Substitutions in a nanobody against an ArsR family regulator

The target was an ArsR family transcriptional regulator from Actinomycetota, or possibly one domain of it.

Target sequence: MMDRDPLSPETEALWRKLWELWQDNDEDDVILDSSRIEEIEDEIPELEGKVRTALAYLQRARYIQYRTGVGEEGLEPIVYDVYEPR

Starting nanobody: QVQLVESGGGLVQAGGSLRLSCAASGSLGDVDAIGWYRQAPGKERELVAAIDSNGNPDYADSVKGRFTISRDNAKNTVYLQMNSLKPEDTAVYYCNFIVFDPSRDDLSETSYWGKGTPVTVSS

Computed backbone of the complex, before any changes:
Amino acid sequence: MMDRDPLSPETEALWRKLWELWQDNDEDDVILDSSRIEEIEDEIPELEGKVRTALAYLQRARYIQYRTGVGEEGLEPIVYDVYEPR
Amino acid sequence: QVQLVESGGGLVQAGGSLRLSCAASGSLGDVDAIGWYRQAPGKERELVAAIDSNGNPDYADSVKGRFTISRDNAKNTVYLQMNSLKPEDTAVYYCNFIVFDPSRDDLSETSYWGKGTPVTVSS
Repeated sequence: MMDRDPLSPETEALWRKLWELWQDNDEDDVILDSSRIEEIEDEIPELEGKVRTALAYLQRARYIQYRTGVGEEGLEPIVYDVYEPR
Repeated sequence: QVQLVESGGGLVQAGGSLRLSCAASGSLGDVDAIGWYRQAPGKERELVAAIDSNGNPDYADSVKGRFTISRDNAKNTVYLQMNSLKPEDTAVYYCNFIVFDPSRDDLSETSYWGKGTPVTVSS
């Protein structure tokens, strides 16, 4: 069983948001384009300008997996696996 | 501090090939993603290729099948192999490293950019 560090409140909120998006997408890839990033920042103001770093942290702590794709506005994260929140 | 040094640009005839390199010097944090952007005169800068920390590449439609991004993690270097070049590929090419601090109390990210290397494709 992997040992996981506790998450900050804003990072936990991101994790739970990603779980909802991934479930709503029938566990298909969730593309985090600029519009989605803005939505996340609106919902979690503490992450303004920091969503990408928070994603990297969640992946290193093994709460999610994502890859990076080429979007029309630049690099866009694509979340393809999310550990289920309790 | 990190410096990015691009090389490999120049003048080439249409149909030709160039290989761009971008080497990071100094102490990098954890690299999340690397991109190659280009900007032609009077146009917006556009992302043409990306490679993530797991080595997964992706490309803009305009270059797919002609450009190949790769990285050498031991050398902190990213490459862009550009084949079947067209005059429309003429631009200044920039590498971009996205780096993060893995501390969960500090979510800051840093974006490093190279100075650019010009590529001219003549017909």

The site on the target combined a helical face, carrying Arg52, Thr53, Ala56, Tyr57 and Arg60, with a strand region that included Tyr66 through Val70 and Leu75. The nanobody's CDR3 loop lay against the helix, CDR2 and framework Leu47 met the strands, and CDR1 reached both. Numbering is sequential along each chain and follows no antibody scheme. All structures and binding effects described here were computed, not measured.

1. D32N and S103F were tried together. Binder Asp32 had formed a salt bridge with target Arg52 and a hydrogen bond to Tyr66, while binder Ser103 grazed target Tyr57. Incorporating both was predicted to leave affinity about the same. Asn32 kept only the hydrogen bond and Phe103 found no steady partner, suggesting that this salt bridge was dispensable. The starting design remained the running best.

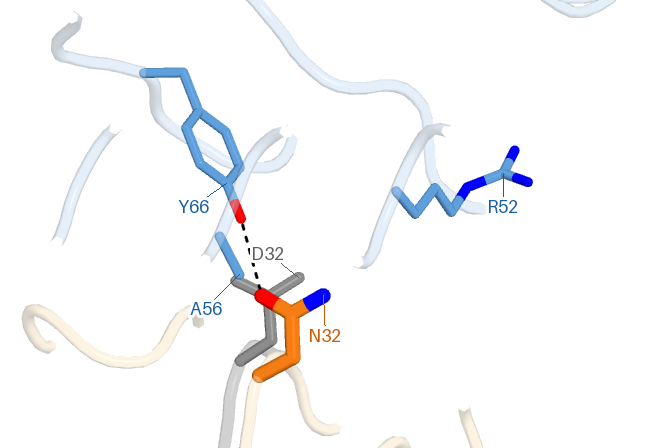
D32N beside target Arg52, Ala56 and Tyr66, with the old side chain gray, the new one orange and target residues blue. In every panel, a dashed line is a polar contact in that particular model; the text follows the consensus of the predictions, so the two can differ.

2. S108T altered a CDR3 serine that brushed target Thr53. The predicted change in binding was negligible, and serine stayed. Threonine made equally little contact, as might be expected at the interface's edge.

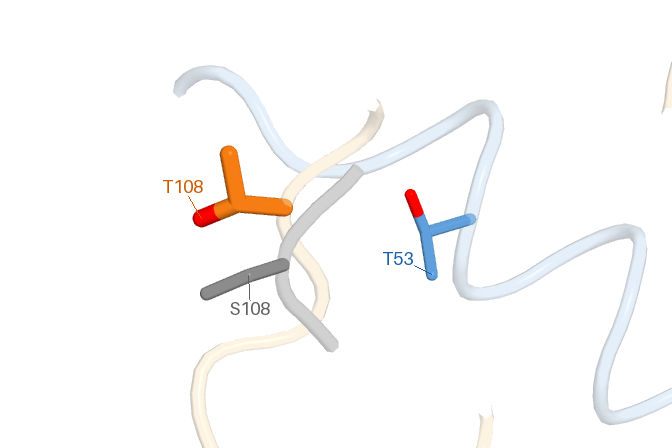
S108T beside target Thr53.

3. D58E came with R104Q. In CDR2, Asp58 had rested on target Gly69 and Val70, hydrogen-bonding to the latter's backbone, while CDR3 Arg104 skimmed target Pro6, Ser8 and Tyr57. What the pair did was reduce predicted binding, and it was dropped. The complex could not be modelled reliably, so contacts offered no explanation and neither substitution could be singled out.

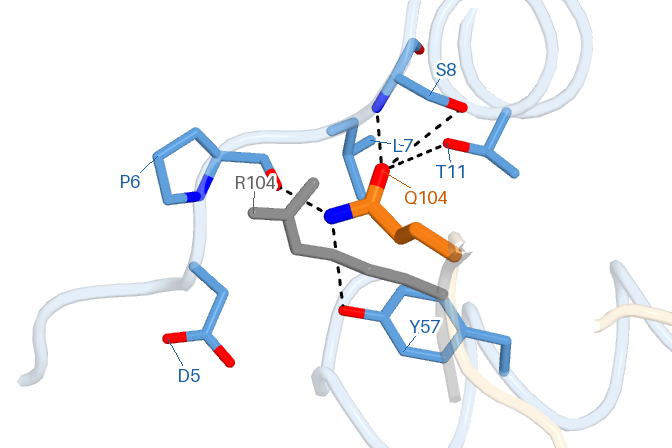
R104Q with target Pro6, Ser8 and Tyr57.

4. F100L replaced a CDR3 ring lying against target Thr53 and Ala56. Incorporating it was predicted to boost affinity greatly, making this the running best. Leu100 kept both contacts and added target Arg52. Target Thr53 gained a hydrogen bond with binder Ser108 and lost those with binder Leu107 and Glu109. The smaller, more flexible side chain probably fitted the helix better.

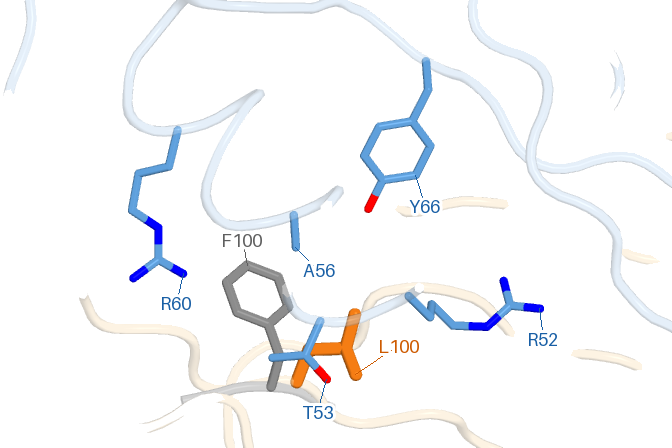
F100L with target Arg52, Thr53 and Ala56.

5. D52Y changed a CDR2 aspartate that touched target Thr68 and hydrogen-bonded to its backbone. The predicted change in binding was a large decrease, so aspartate stayed. No reliable binding arrangement emerged, leaving it only a guess that tyrosine was too bulky for this polar contact.

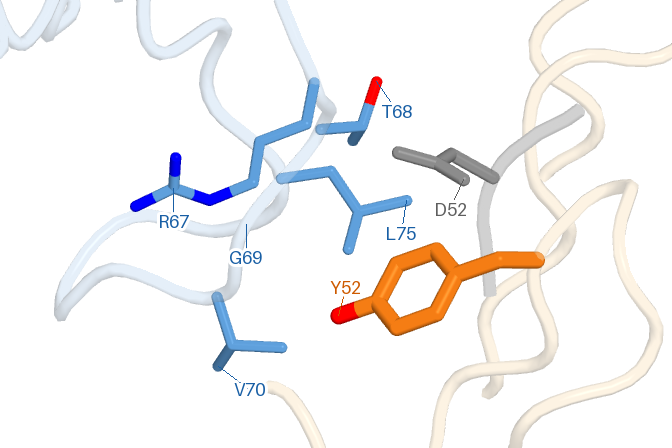
D52Y with target Arg67, Thr68 and Gly69.

6. A33V enlarged a CDR1 alanine that touched target Thr68 and Leu75. Its effect was to boost predicted binding, and it joined the running best. Val33 contacted only target Leu75, perhaps filling the space beside it more snugly. Binder Glu109 gained a salt bridge to target Arg52, while binder Asp30 and Asp32 lost their respective bonds to target Arg60 and Tyr66.

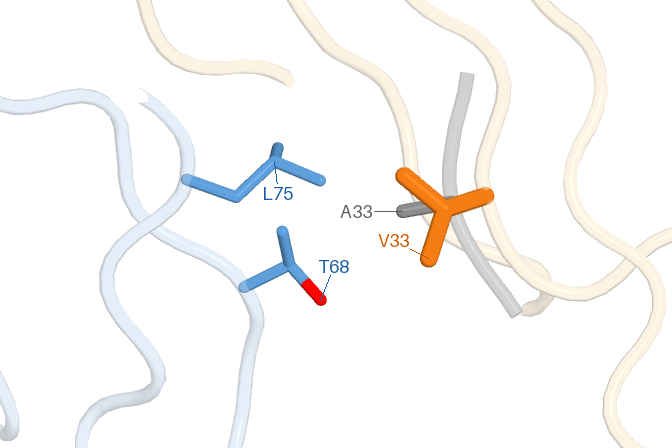
A33V with target Thr68 and Leu75.

7. V33F enlarged the same binder position again, where valine lay against target Leu75. Incorporating it was predicted to reduce affinity, and valine stayed. Phe33 reached target Arg52, Thr68 and Leu75, but binder Asp52 lost its hydrogen bond to the target backbone. The ring may have won its extra contacts by crowding a neighbour.

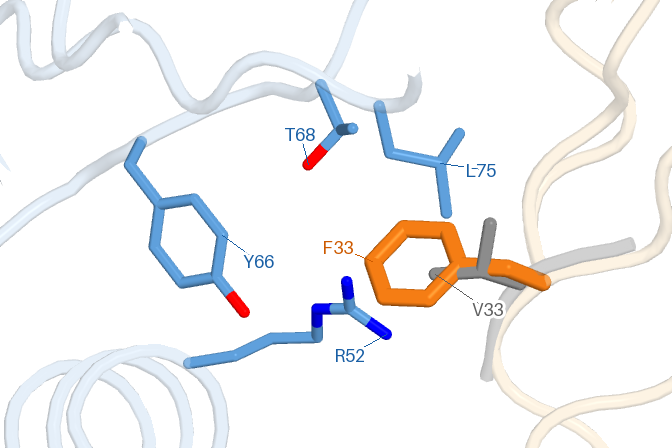
V33F with target Arg52, Thr68 and Leu75.

8. V99I and P102V were paired in CDR3. Val99 had no steady partner, whereas Pro102 sat against target Thr53, Ala56, Tyr57 and Arg60. The computed change in binding was an increase, and both were carried forward. Ile99 still lacked a steady partner, and Val102 touched the same residues as proline. The contacts did not explain the gain, and neither substitution could take sole credit.

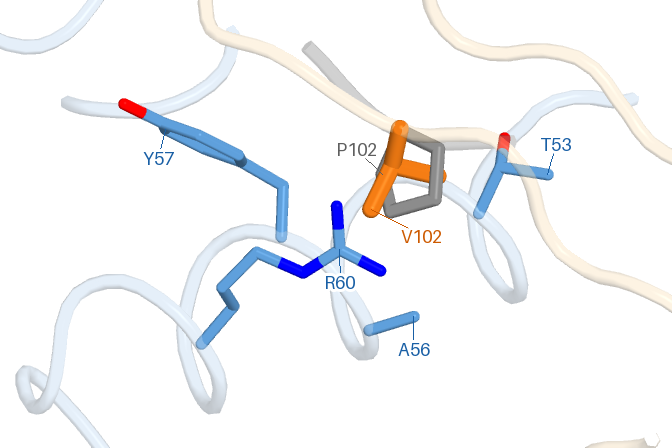
P102V with target Thr53, Ala56, Tyr57 and Arg60.

9. D58P replaced the binder aspartate that lay on target Gly69 and Val70 and bonded to the Val70 backbone. What it did was sharply reduce predicted binding, and it was discarded. Proline kept the packing but lacked the hydrogen bond, suggesting that this bond mattered. Binder Leu100 also lost contact with target Arg52.

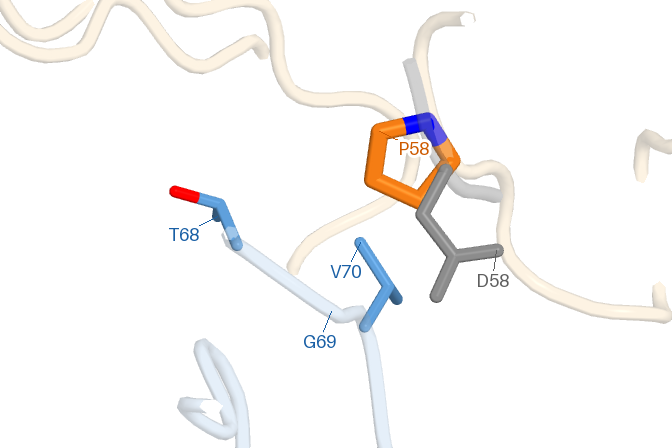
D58P with target Thr68, Gly69 and Val70.

10. L107F and E109R came together. Binder Leu107 had touched target Thr53 and Ala54, and binder Glu109 had paired with target Arg52. Incorporating both was predicted to reduce affinity, so neither was kept. Phe107 made broader contact, extending to target Thr11, Lys50 and Tyr57, but binder Arg109 put a positive charge near target Arg52. Repulsion was a plausible cause, although the two substitutions were not separated.

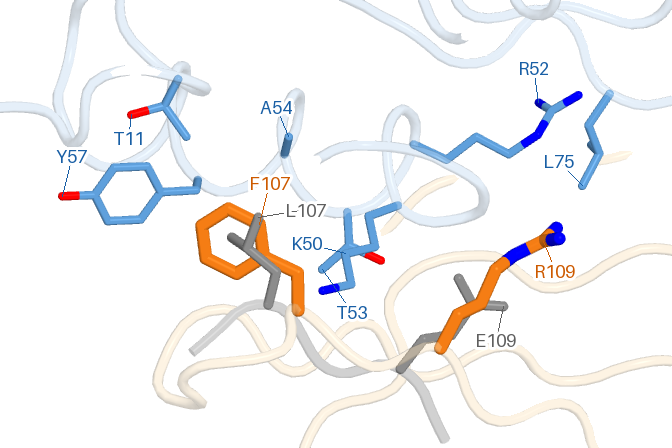
L107F and E109R with target Arg52, Thr53, Ala54 and Tyr57.

11. V33A restored alanine where binder Val33 touched target Leu75. The predicted change in binding was a large decrease, and valine stayed. Alanine only grazed target Thr68 and Leu75, and binder Leu100 lost target Arg52 and Ala56 while gaining Thr53. CDR1 recovered its bonds to target Arg60 and Tyr66, but these apparently could not make up for the lost packing.

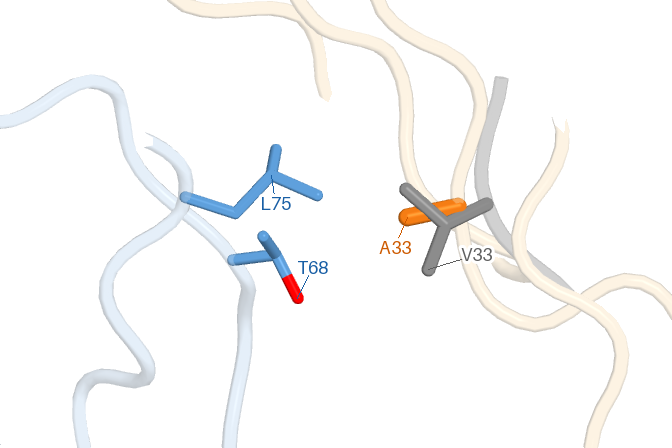
V33A with target Thr68 and Leu75.

12. N56S shortened a CDR2 asparagine that lightly touched target Arg67. It essentially left predicted binding as it was, and the running best stood. Serine had no steady target contact, suggesting that this position contributed little.

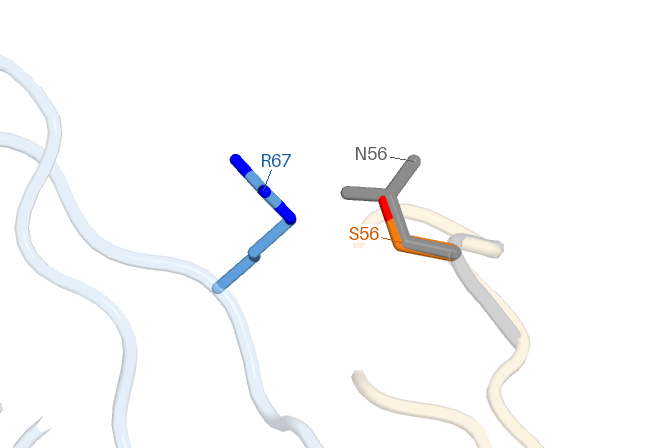
N56S beside target Arg67.

13. V33A and V102P restored two starting residues. Binder Val33 had contacted target Leu75, and binder Val102 had covered target Thr53, Ala56, Tyr57 and Arg60. Incorporating the pair was predicted to reduce affinity greatly, and both valines stayed. Proline kept the helix contacts and added a backbone hydrogen bond to target Arg60. CDR1 regained its original contacts, but binder Glu109 lost its salt bridge. Since V33A alone had caused a large predicted loss, proline's share was unclear.

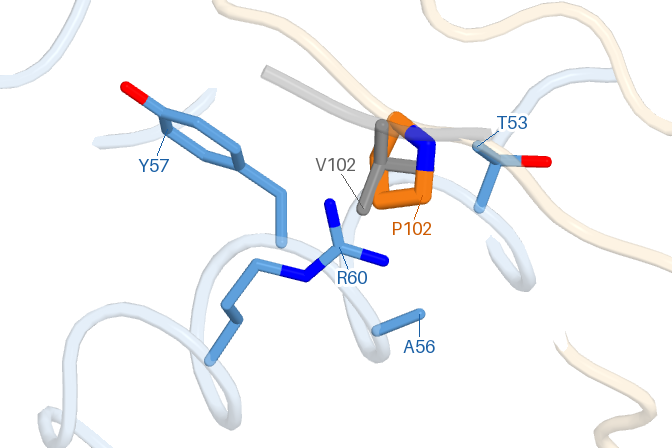
V102P with target Thr53, Ala56, Tyr57 and Arg60.

14. D52W replaced the binder aspartate hydrogen-bonded to the backbone of target Thr68. The modelled change in binding was a decrease, and the substitution was dropped. Tryptophan lay against target Tyr66 and Thr68 without that bond, while CDR3 gained contacts, including a salt bridge from Asp101 to target Arg60. Together with D52Y, this suggested that a small polar group suited the position better than an aromatic ring.

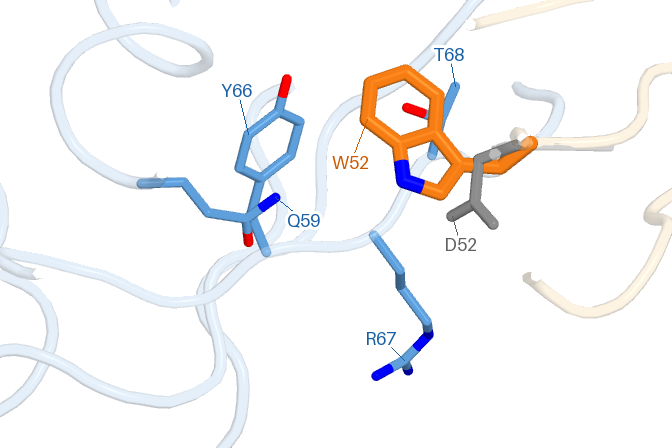
D52W with target Tyr66, Arg67 and Thr68.

15. E109K reversed the charge of the binder glutamate paired with target Arg52. What it did was reduce predicted binding, so glutamate stayed. Lysine rested on target Thr53 with no salt bridge, and binder Leu100 lost contact with target Arg52. This single substitution supported the inference from trial 10 that binder position 109 favored a negative charge.

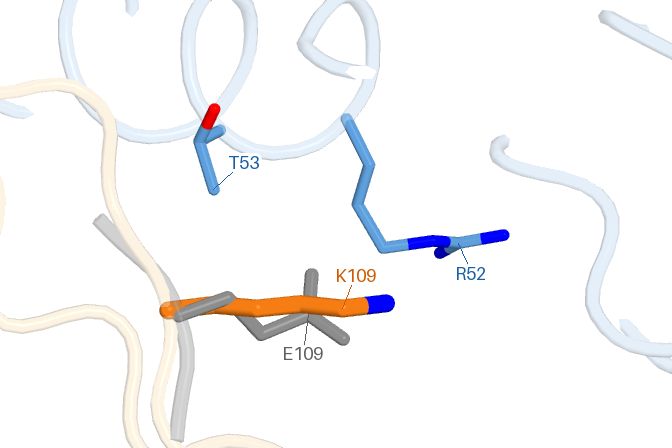
E109K with target Arg52 and Thr53.

16. D58T put threonine where binder Asp58 touched target Gly69 and Val70 and bonded to the Val70 backbone. Incorporating it was predicted to reduce affinity greatly, and it was not kept. Threonine retained the packing but bonded to the backbone of target Thr68 instead, and binder Leu100 lost target Arg52 and Ala56. Aspartate's particular reach and shape probably mattered, since proline and, in a paired trial, the longer glutamate had also fared worse.

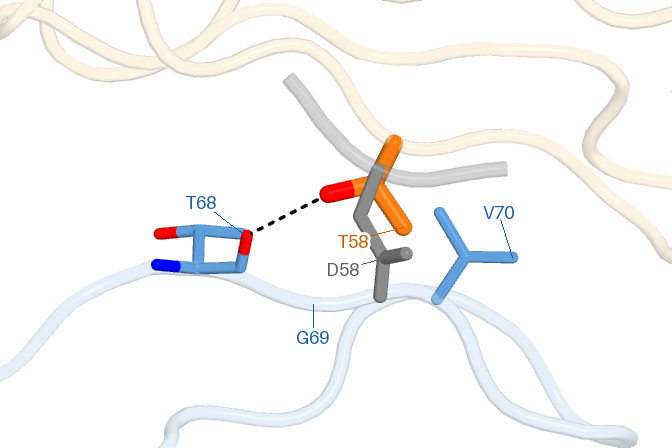
D58T with target Thr68, Gly69 and Val70.

The overall best design came from trial 8 and carried A33V, V99I, F100L and P102V. It was predicted to bind far better than the start, with a confidently modelled interface.

Final sequence: QVQLVESGGGLVQAGGSLRLSCAASGSLGDVDVIGWYRQAPGKERELVAAIDSNGNPDYADSVKGRFTISRDNAKNTVYLQMNSLKPEDTAVYYCNFIILDVSRDDLSETSYWGKGTPVTVSS

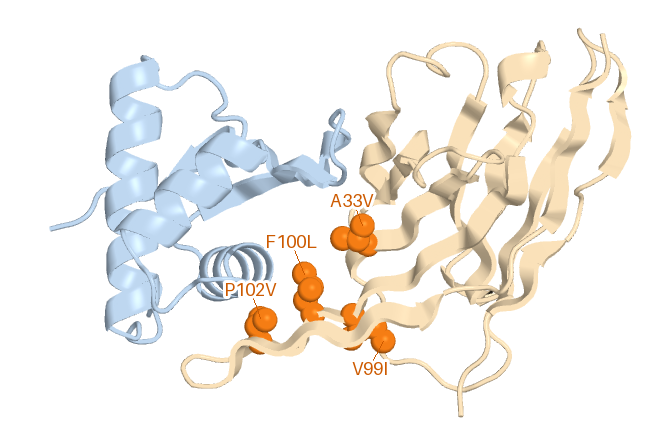
The final complex, with the target pale blue, the binder pale orange and side chains that differ from the start shown as orange spheres.

Against the target's helix, the predictions favored medium-sized aliphatic side chains in CDR3, most clearly Leu100 against target Arg52 and Ala56. Binder Val102 and Leu107 covered more of that helix, though neither was tested alone, and binder Glu109 supplied a negative charge opposite target Arg52.

Along the strands, they favored binder Val33 against target Leu75, where alanine seemed too small and phenylalanine too large. Binder Leu47, never varied, packed nearby. Binder Asp52 and Asp58 provided short hydrogen-bond acceptors for the backbone of target Thr68 and Val70, respectively. In the binder, the predictions argued against aromatic rings at 33, 52 and 100, a positive charge at 109, and replacing Asp58.